# Nanobody substitutions against a BsuPI domain protein

The target is an intracellular proteinase inhibitor BsuPI domain-containing protein from Paenibacillaceae.

Target sequence: MKYAFILILVFTVACTQTNRVPKEEDFVVTVKAVDESLKSNEGIEIVAGLVNKSKNNIKILHGSPLIHVQIYDEQNKPLISIFAIDQIGIYHNIQPDEFYNADIKSFNGGKRMIKVEKPGKYTLVATASFSIELSGKERKDFKVLSEPVEIIVE

Starting nanobody and initial reference, numbered sequentially along the chain: EVQLVESGGGLVQAGGSLRLSCAASGFTFSSGQMTWYRQAPGKEREWVAAILSGGLTFYADSVKGRFTISRDNSKNTVYLQMNSLKPEDTAVYYCNVQLKRGSSTIKSYWGQGTQVTVSS

Computed backbone of the complex, before any changes:
């Protein structure tokens, strides 16, 4: 009798867990340079990833790359690059607090690398682009920015 | 000595506006990236808006279109204009600067924060 009442209460609490539509603020994008010493005209390894800050597993759909890293020089001029975005859908069930770095599998050598020609201060901004399928085959598109991150290249 | 002093917080009704200020001293203000962060009770500190040394601005999605970051280099001051405030904007707001210290070191400096409370 007492265990049946406790099980009912536990079951009702579990059934009331939220399944609301995710918002951009449920996600965090981060970016950083891996090495402490960064040198011009050498490869600089960048790590960027998407974090689910909600309490729910979220199934996302994205192309390749998931994350674009834009680089600005000290005068805030973007370093110009041309890249192709592969729109083939990749599904991933991103768990609470999971750091998801899908793009590492897409890069030769498994690393995101950049090179800058001149010493100086640079700013990295990462953007994750993905979608979530809603009921009725509706879709919500997400574009989530990291905070800007400064690096110094010698 | 780097110092950041926030002001302009307070109590405001939903839909209202506030303007935060961050007075900066002890460094070359025009060279620093200035960022507003906020921390609500029981939540991690999160970035809100950033302005780079060259004036380029970035906003977290939760505040885009409602908040405006600006700087006045002649007054060594960063502002955050907050419009269309929501109860979810209730937090302590912190000013932050990142500065080069030494040949390859970047250090982060924080103000003490200013409370913003948005009532429904």
């Amino acid at each position: 009798m007492k265990y049946a009442f406790i099980l009912i209460l536990v079951f009702t609490v579990a059934c009331t867990q939220t399944n609301r539509v995710p918002k951009e603020e449920d996600f965090v994008v981060t970016v950083k340079a891996v090495d402490e010493s960064l040198k011009s005209n050498e490869g600089i390894e960048i790590v960027a990833g998407l974090v689910n800050k909600s309490k729910n597993n979220i199934k996302i759909l994205h192309g390749s790359p998931l994350i674009h890293v834009q680089i600005y020089d000290e005068q805030n001029k973007p370093l110009i690059s041309i890249f192709a975005i592969d729109q083939i859908g990749i599904y991933h069930n991103i768990q609470p607090d999971e750091f998801y770095n899908a793009d590492i599998k897409s890069f030769n050598g498994g690393k995101r690398m950049i090179k800058v020609e001149k010493p100086g201060k640079y700013t990295l901004v990462a953007t994750a682009s993905f979608s979530i399928e809603l009921s009725g085959k509706e879709r919500k598109d997400f574009k989530v920015l990291s905070e800007p991150v400064e690096i110094i290249v010698e | 000595e780097v110092q950041l002093v926030e002001s302009g917080g307070g109590l405001v009704q939903a839909g209202g506006s506030l303007r935060l200020s961050c007075a900066a001293s002890g460094f070359t203000f025009s060279s620093g990236q200035m960022t507003w962060y906020r921390q609500a009770p029981g939540k991690e500190r999160e970035w809100v808006a950033a302005i780079l040394s060259g004036g380029l601005t970035f906003y977290a999605d939760s505040v885009k279109g409602r908040f405006t970051i600006s700087r006045d280099n002649s007054k060594n001051t960063v502002y955050l204009q907050m419009n269309s405030l929501k109860p979810e904007d209730t937090a302590v707001y912190y000013c932050n600067v990142q500065l080069k210290r030494g040949s390859s070191t970047i250090k982060s400096y924080w103000g003490q924060g200013t409370q913003v409370t948005v009532s429904s």

Every structure and effect here is a computational prediction about the binding interface, not a measurement.

## G55M

With G55M, would the binder hold the target more firmly?

Prediction: No, less firmly.

The backbone of Gly55, in the binder's CDR2, hydrogen-bonds to target Asn76. With methionine, no reliable binding pose emerges. Glycine allows backbone angles that other residues resist, and this loop may need them.

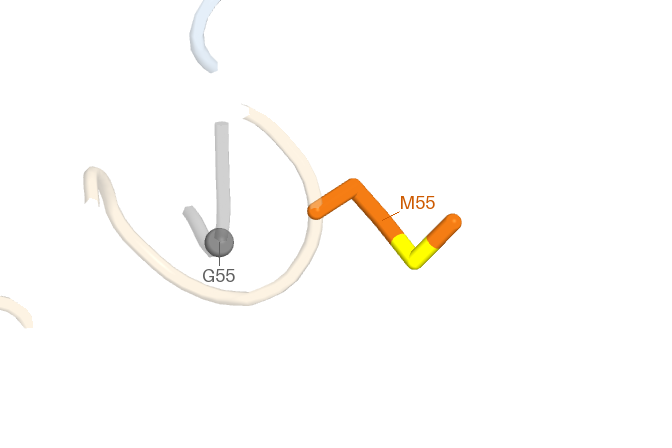
G55M overlaid on the reference pose, with the old side chain gray and the new orange; target residues, blue in these close-ups, are too distant to appear here. Only one of the repeated predictions is pictured each time, with dashes for its possible hydrogen bonds; some don't hold up in repeat predictions, and the text doesn't count them.

## L56W

Does L56W damage binding to the target?

Prediction: It does; binding suffers.

Leu56, also in CDR2, rests against target Tyr72 and Asn76. The tryptophan mutant cannot be placed with confidence, perhaps because its broad, rigid rings fit poorly where leucine sits.

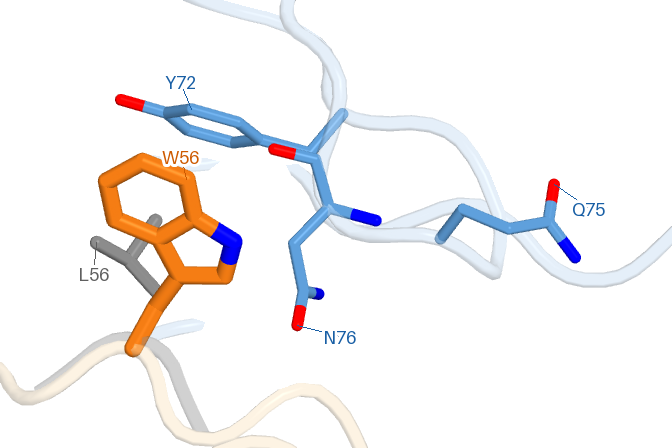
L56W overlaid on the reference pose, beside target Tyr72, Gln75 and Asn76.

## L52F

True or false: would L52F cost the binder some of its binding?

Prediction: True, binding is lost.

In CDR2, Leu52 nestles against target Asn76, Thr123 and Pro148. Phenylalanine leaves the pose uncertain. Both side chains are nonpolar, so shape probably matters here.

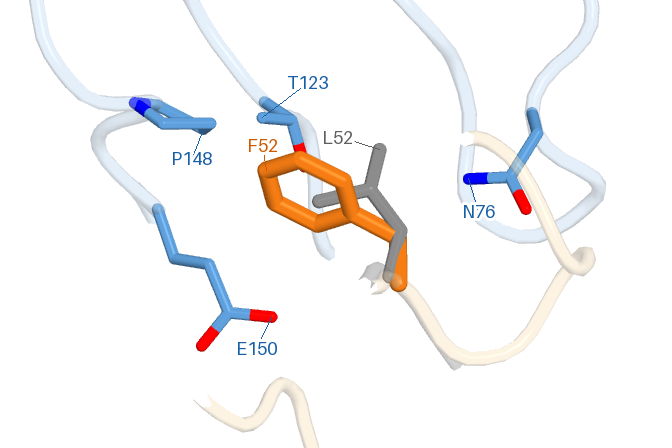
L52F overlaid on the reference pose, near target Asn76, Thr123, Pro148 and Glu150.

## I106Y

Suppose your budget covers only mutants that improve binding. Does I106Y qualify?

Prediction: It doesn't; binding goes down.

The binder's CDR3 lays Ile106 against target Glu150 and Ile152, on a strand. Tyrosine yields no dependable pose, which suggests that a long ring with a polar tip replaces this compact nonpolar contact poorly.

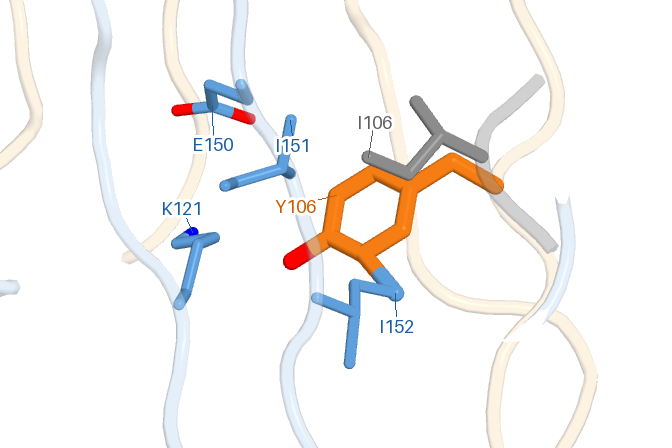
I106Y with target Lys121, Glu150, Ile151 and Ile152.

## L52P and G55R

Do L52P and G55R together reduce affinity for the target?

Prediction: Yes, affinity seems to decrease.

Both reference residues meet target Asn76, and the mutant has no clear pose. Proline restricts the backbone and arginine replaces a flexible glycine, so either substitution could distort CDR2.

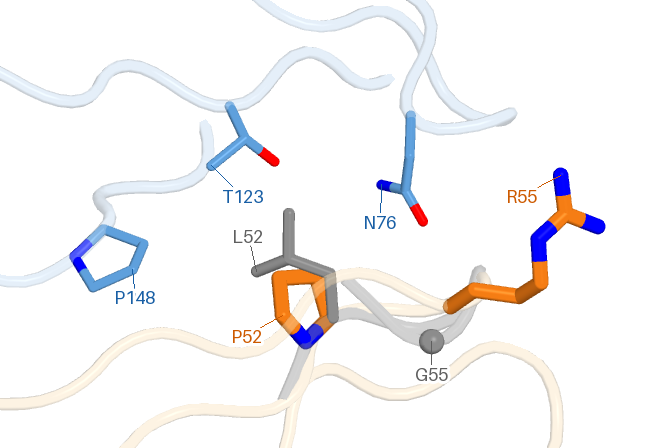
L52P and G55R overlaid on the reference pose, with target Asn76, Thr123 and Pro148.

## L56F

Would L56F give the binder a firmer hold?

Prediction: No, a looser one.

Phenylalanine might in principle stack with target Tyr72, which the binder's Leu56 touches, but no convincing complex forms. As with tryptophan, a flat ring seems a poor replacement for branched leucine.

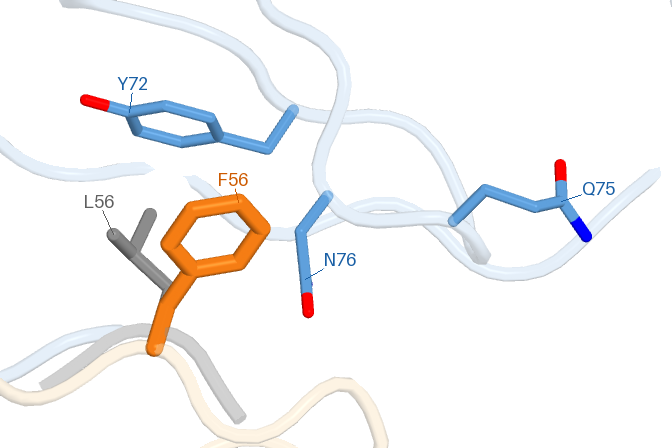
L56F overlaid on the reference pose, beside target Tyr72, Gln75 and Asn76.

## S104D

Is S104D harmful to binding?

Prediction: It is; binding suffers.

Ser104 in CDR3 only grazes target Glu36 and Glu154, yet aspartate puts the whole pose in doubt. Repulsion between the added negative charge and those glutamates is a plausible cause.

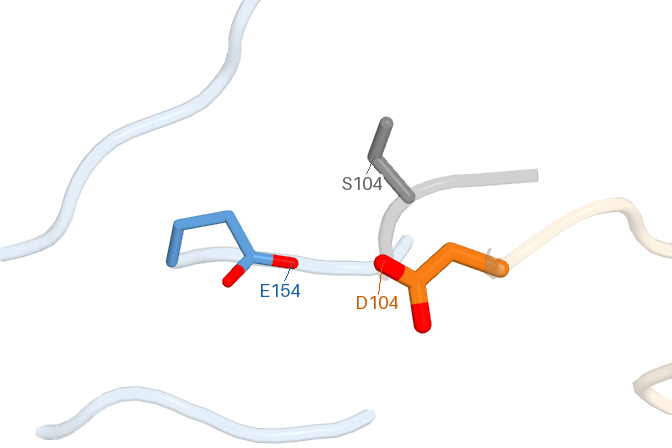
S104D near target Glu154.

## L56Q

Is it true that L56Q gives up some binding?

Prediction: True, binding is lost.

Glutamine trades the binder's nonpolar contact with target Tyr72 and Asn76 for a polar amide, and the placement becomes unreliable. Taken with the aromatic mutants, this suggests that position 56 needs both leucine's shape and its hydrophobicity.

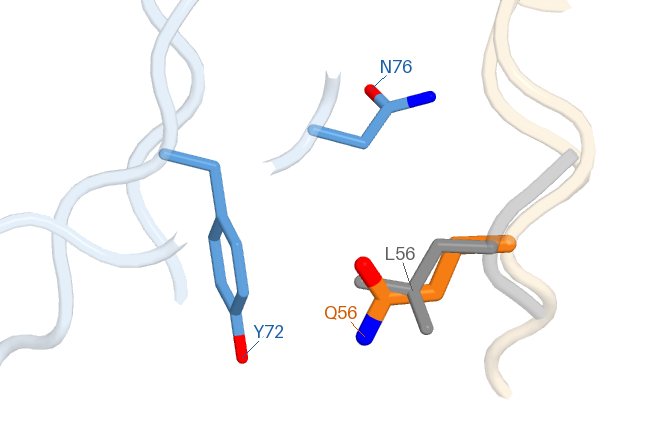
L56Q with target Tyr72 and Asn76.

## Q33E and G55L

If only improved binding earns a place in your budget, does Q33E with G55L qualify?

Prediction: It doesn't; binding goes down.

Gln33, in CDR1, hydrogen-bonds to the backbone of target Pro148 and leans on target Glu150. The mutant lacks a trustworthy pose. Glutamate cannot donate that bond and may repel Glu150, but losing the binder's Gly55 could also account for the decline.

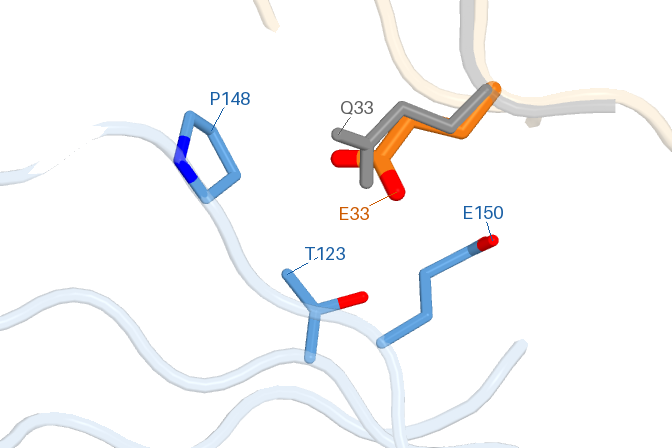
Q33E overlaid on the reference pose, near target Thr123, Pro148 and Glu150.

## I106T

Does I106T lower the binder's affinity?

Prediction: Yes, affinity seems to decrease.

Threonine branches like isoleucine but offers target Glu150 and Ile152 less nonpolar surface, and no pose is well supported. Since tyrosine also does worse, this spot appears to suit a medium-sized aliphatic side chain.

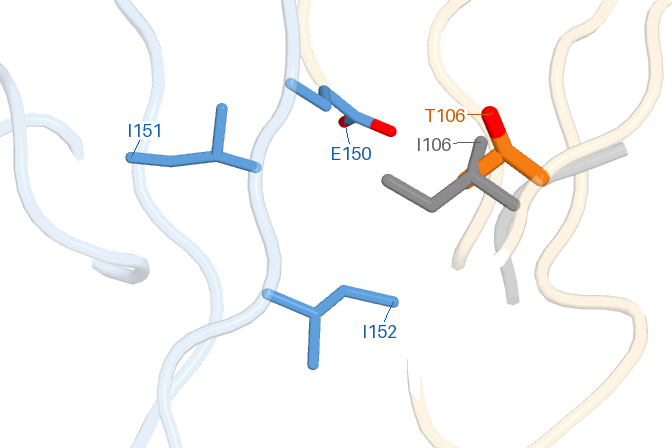
I106T with target Glu150, Ile151 and Ile152.

## Q33M

With Q33M, would the binder grip the target more firmly?

Prediction: Yes, far more firmly.

Methionine gives up glutamine's hydrogen bond to target Pro148 and instead presses against Pro148 and Glu150. Nearby, the binder's Leu56 gains a backbone hydrogen bond to target Asn76, while its Leu52 loses touch with Pro148.

A flexible nonpolar chain probably suits the proline ring and the hydrocarbon part of the glutamate better than an amide does. Q33M is carried forward in the new reference.

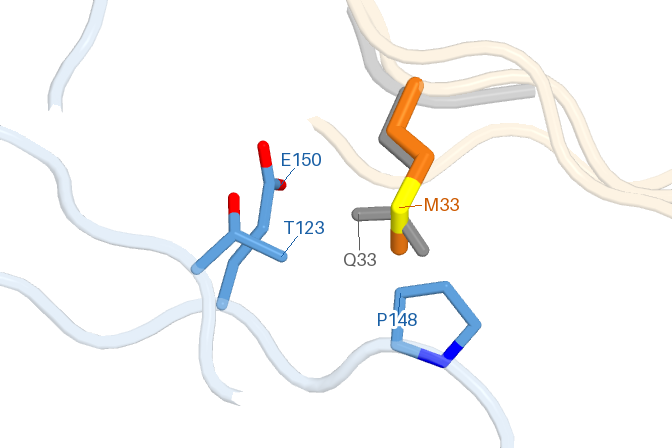
Q33M with target Thr123, Pro148 and Glu150.

## F58H

Does F58H damage binding?

Prediction: It does; binding suffers greatly.

Phe58 in CDR2 covers a hydrophobic patch formed by target Tyr72, Val125, Leu145 and Pro148. With histidine, the complex cannot be modelled confidently. Its smaller, polar ring is probably costly to bury there.

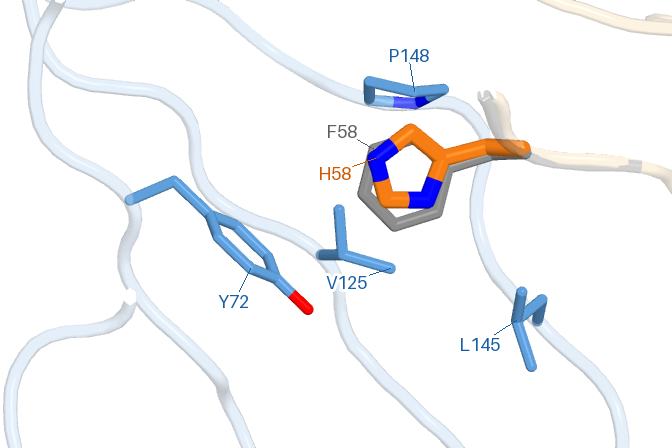
F58H overlaid on the reference pose, among target Tyr72, Val125, Leu145 and Pro148.

## L52D and K100W

True or false: would L52D with K100W cost the binder some binding?

Prediction: True, a great deal is lost.

In the reference, Leu52 touches target Asn76 and Thr123, and CDR3's Lys100 lies against target Ile152. The mutant's pose is unresolved. Aspartate puts charge into a packing contact, while tryptophan adds bulk and removes a positive charge, so either could be responsible.

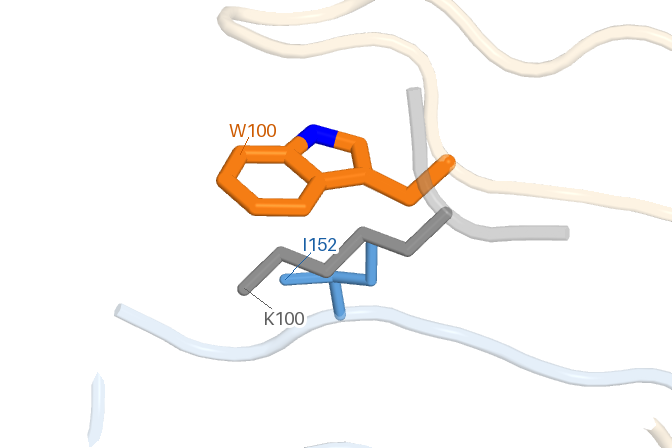
K100W overlaid on the reference pose, beside target Ile152.

## L52F and G55S

You can still afford only mutants that bind better. Does L52F with G55S qualify?

Prediction: It doesn't; binding goes down sharply.

Both substitutions alter CDR2 where it meets target Asn76, and no credible pose results. L52F was already unfavorable alone, so the effect of the small serine at position 55 cannot be singled out.

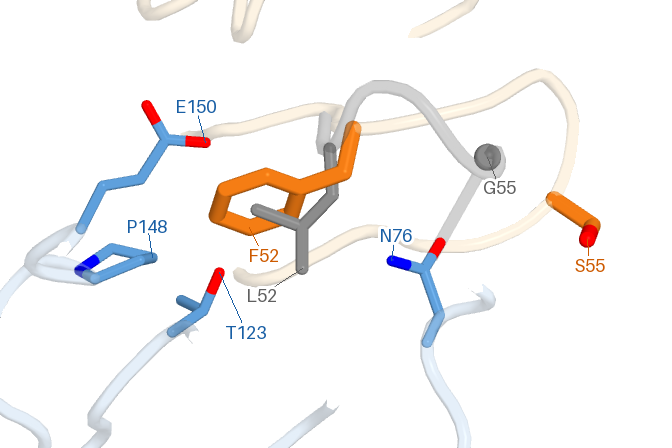
L52F and G55S overlaid on the reference pose, with target Asn76, Thr123, Pro148 and Glu150.

## S31Q and Y59I

Do S31Q and Y59I together reduce affinity?

Prediction: No, affinity seems to increase.

In CDR1, Gln31 keeps the backbone hydrogen bond that serine made to target Lys121. In CDR2, Ile59 just brushes target Leu145, as tyrosine did. These unchanged contacts do not explain the gain, and neither substitution can be credited alone. Both join Q33M in the reference.

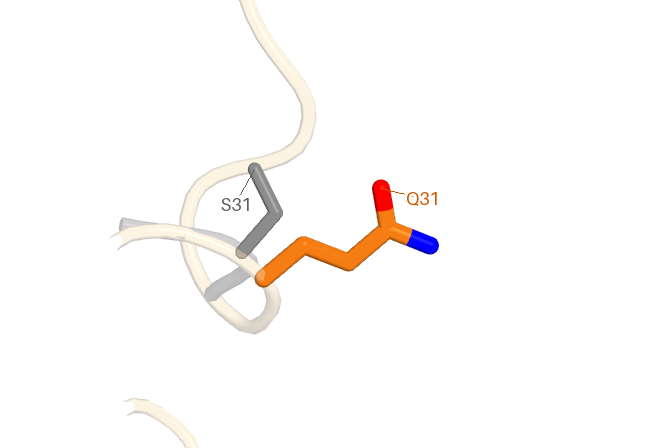
S31Q, with no target residue near enough to be drawn.

## Q98K

Would Q98K make the binder hold on more firmly?

Prediction: Yes, more firmly.

Gln98 in CDR3 makes only glancing contact with target Glu150. Lysine forms a salt bridge with Glu147, on a target loop, and this pairing of opposite charges likely explains the gain. Q98K is kept.

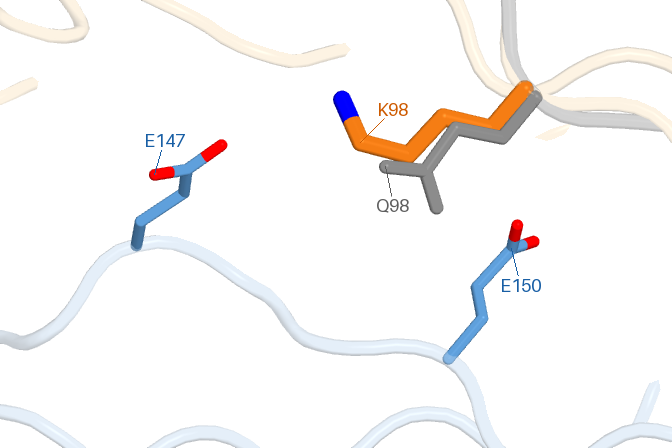
Q98K with target Glu147 and Glu150.

## What this target wants from a binder

The best design combines S31Q, Q33M, Y59I and Q98K. It has a confidently modelled interface and is predicted to bind far better than the starting nanobody.

Final sequence: EVQLVESGGGLVQAGGSLRLSCAASGFTFSQGMMTWYRQAPGKEREWVAAILSGGLTFIADSVKGRFTISRDNSKNTVYLQMNSLKPEDTAVYYCNVKLKRGSSTIKSYWGQGTQVTVSS

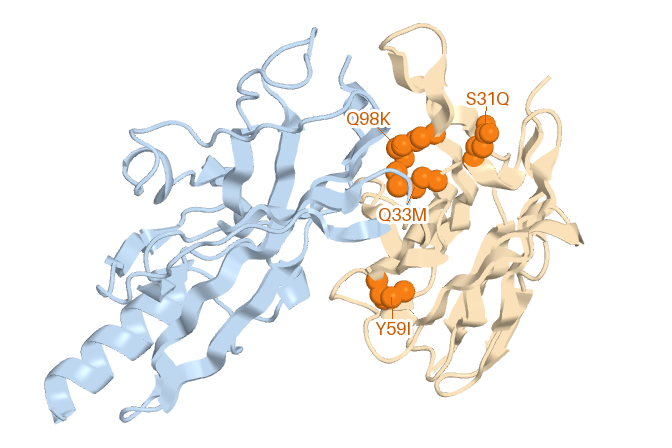
The final complex, with the target pale blue, the binder pale orange and the side chains that differ from the start as orange spheres.

The predictions favor nonpolar coverage of the target surface around Pro148. On the binder, that means phenylalanine at 58, supported by Trp47 and Ala50, and methionine at 33, which in the final model rests on target Glu150. They also favor aliphatic side chains of the existing size: leucine at 52 and 56, around target Asn76, and isoleucine at 106, along target residues 150 to 152.

Polar contacts complete the modelled interface. The backbones of binder Gly54, Gly55 and Leu56 hydrogen-bond to target Asn76, and that of Gln31 to target Lys121. Target Glu147 takes a salt bridge from Lys98 and a hydrogen bond from Tyr37. Binder Glu44 pairs with target Lys53, although this and the other framework contacts were not tested by substitution.

The predictions argue against aromatic rings at binder positions 52, 56 and 106, polar replacements at 56, 58 and 106, and negative charge at 104. They also favor keeping Gly55, though only methionine was tried there on its own.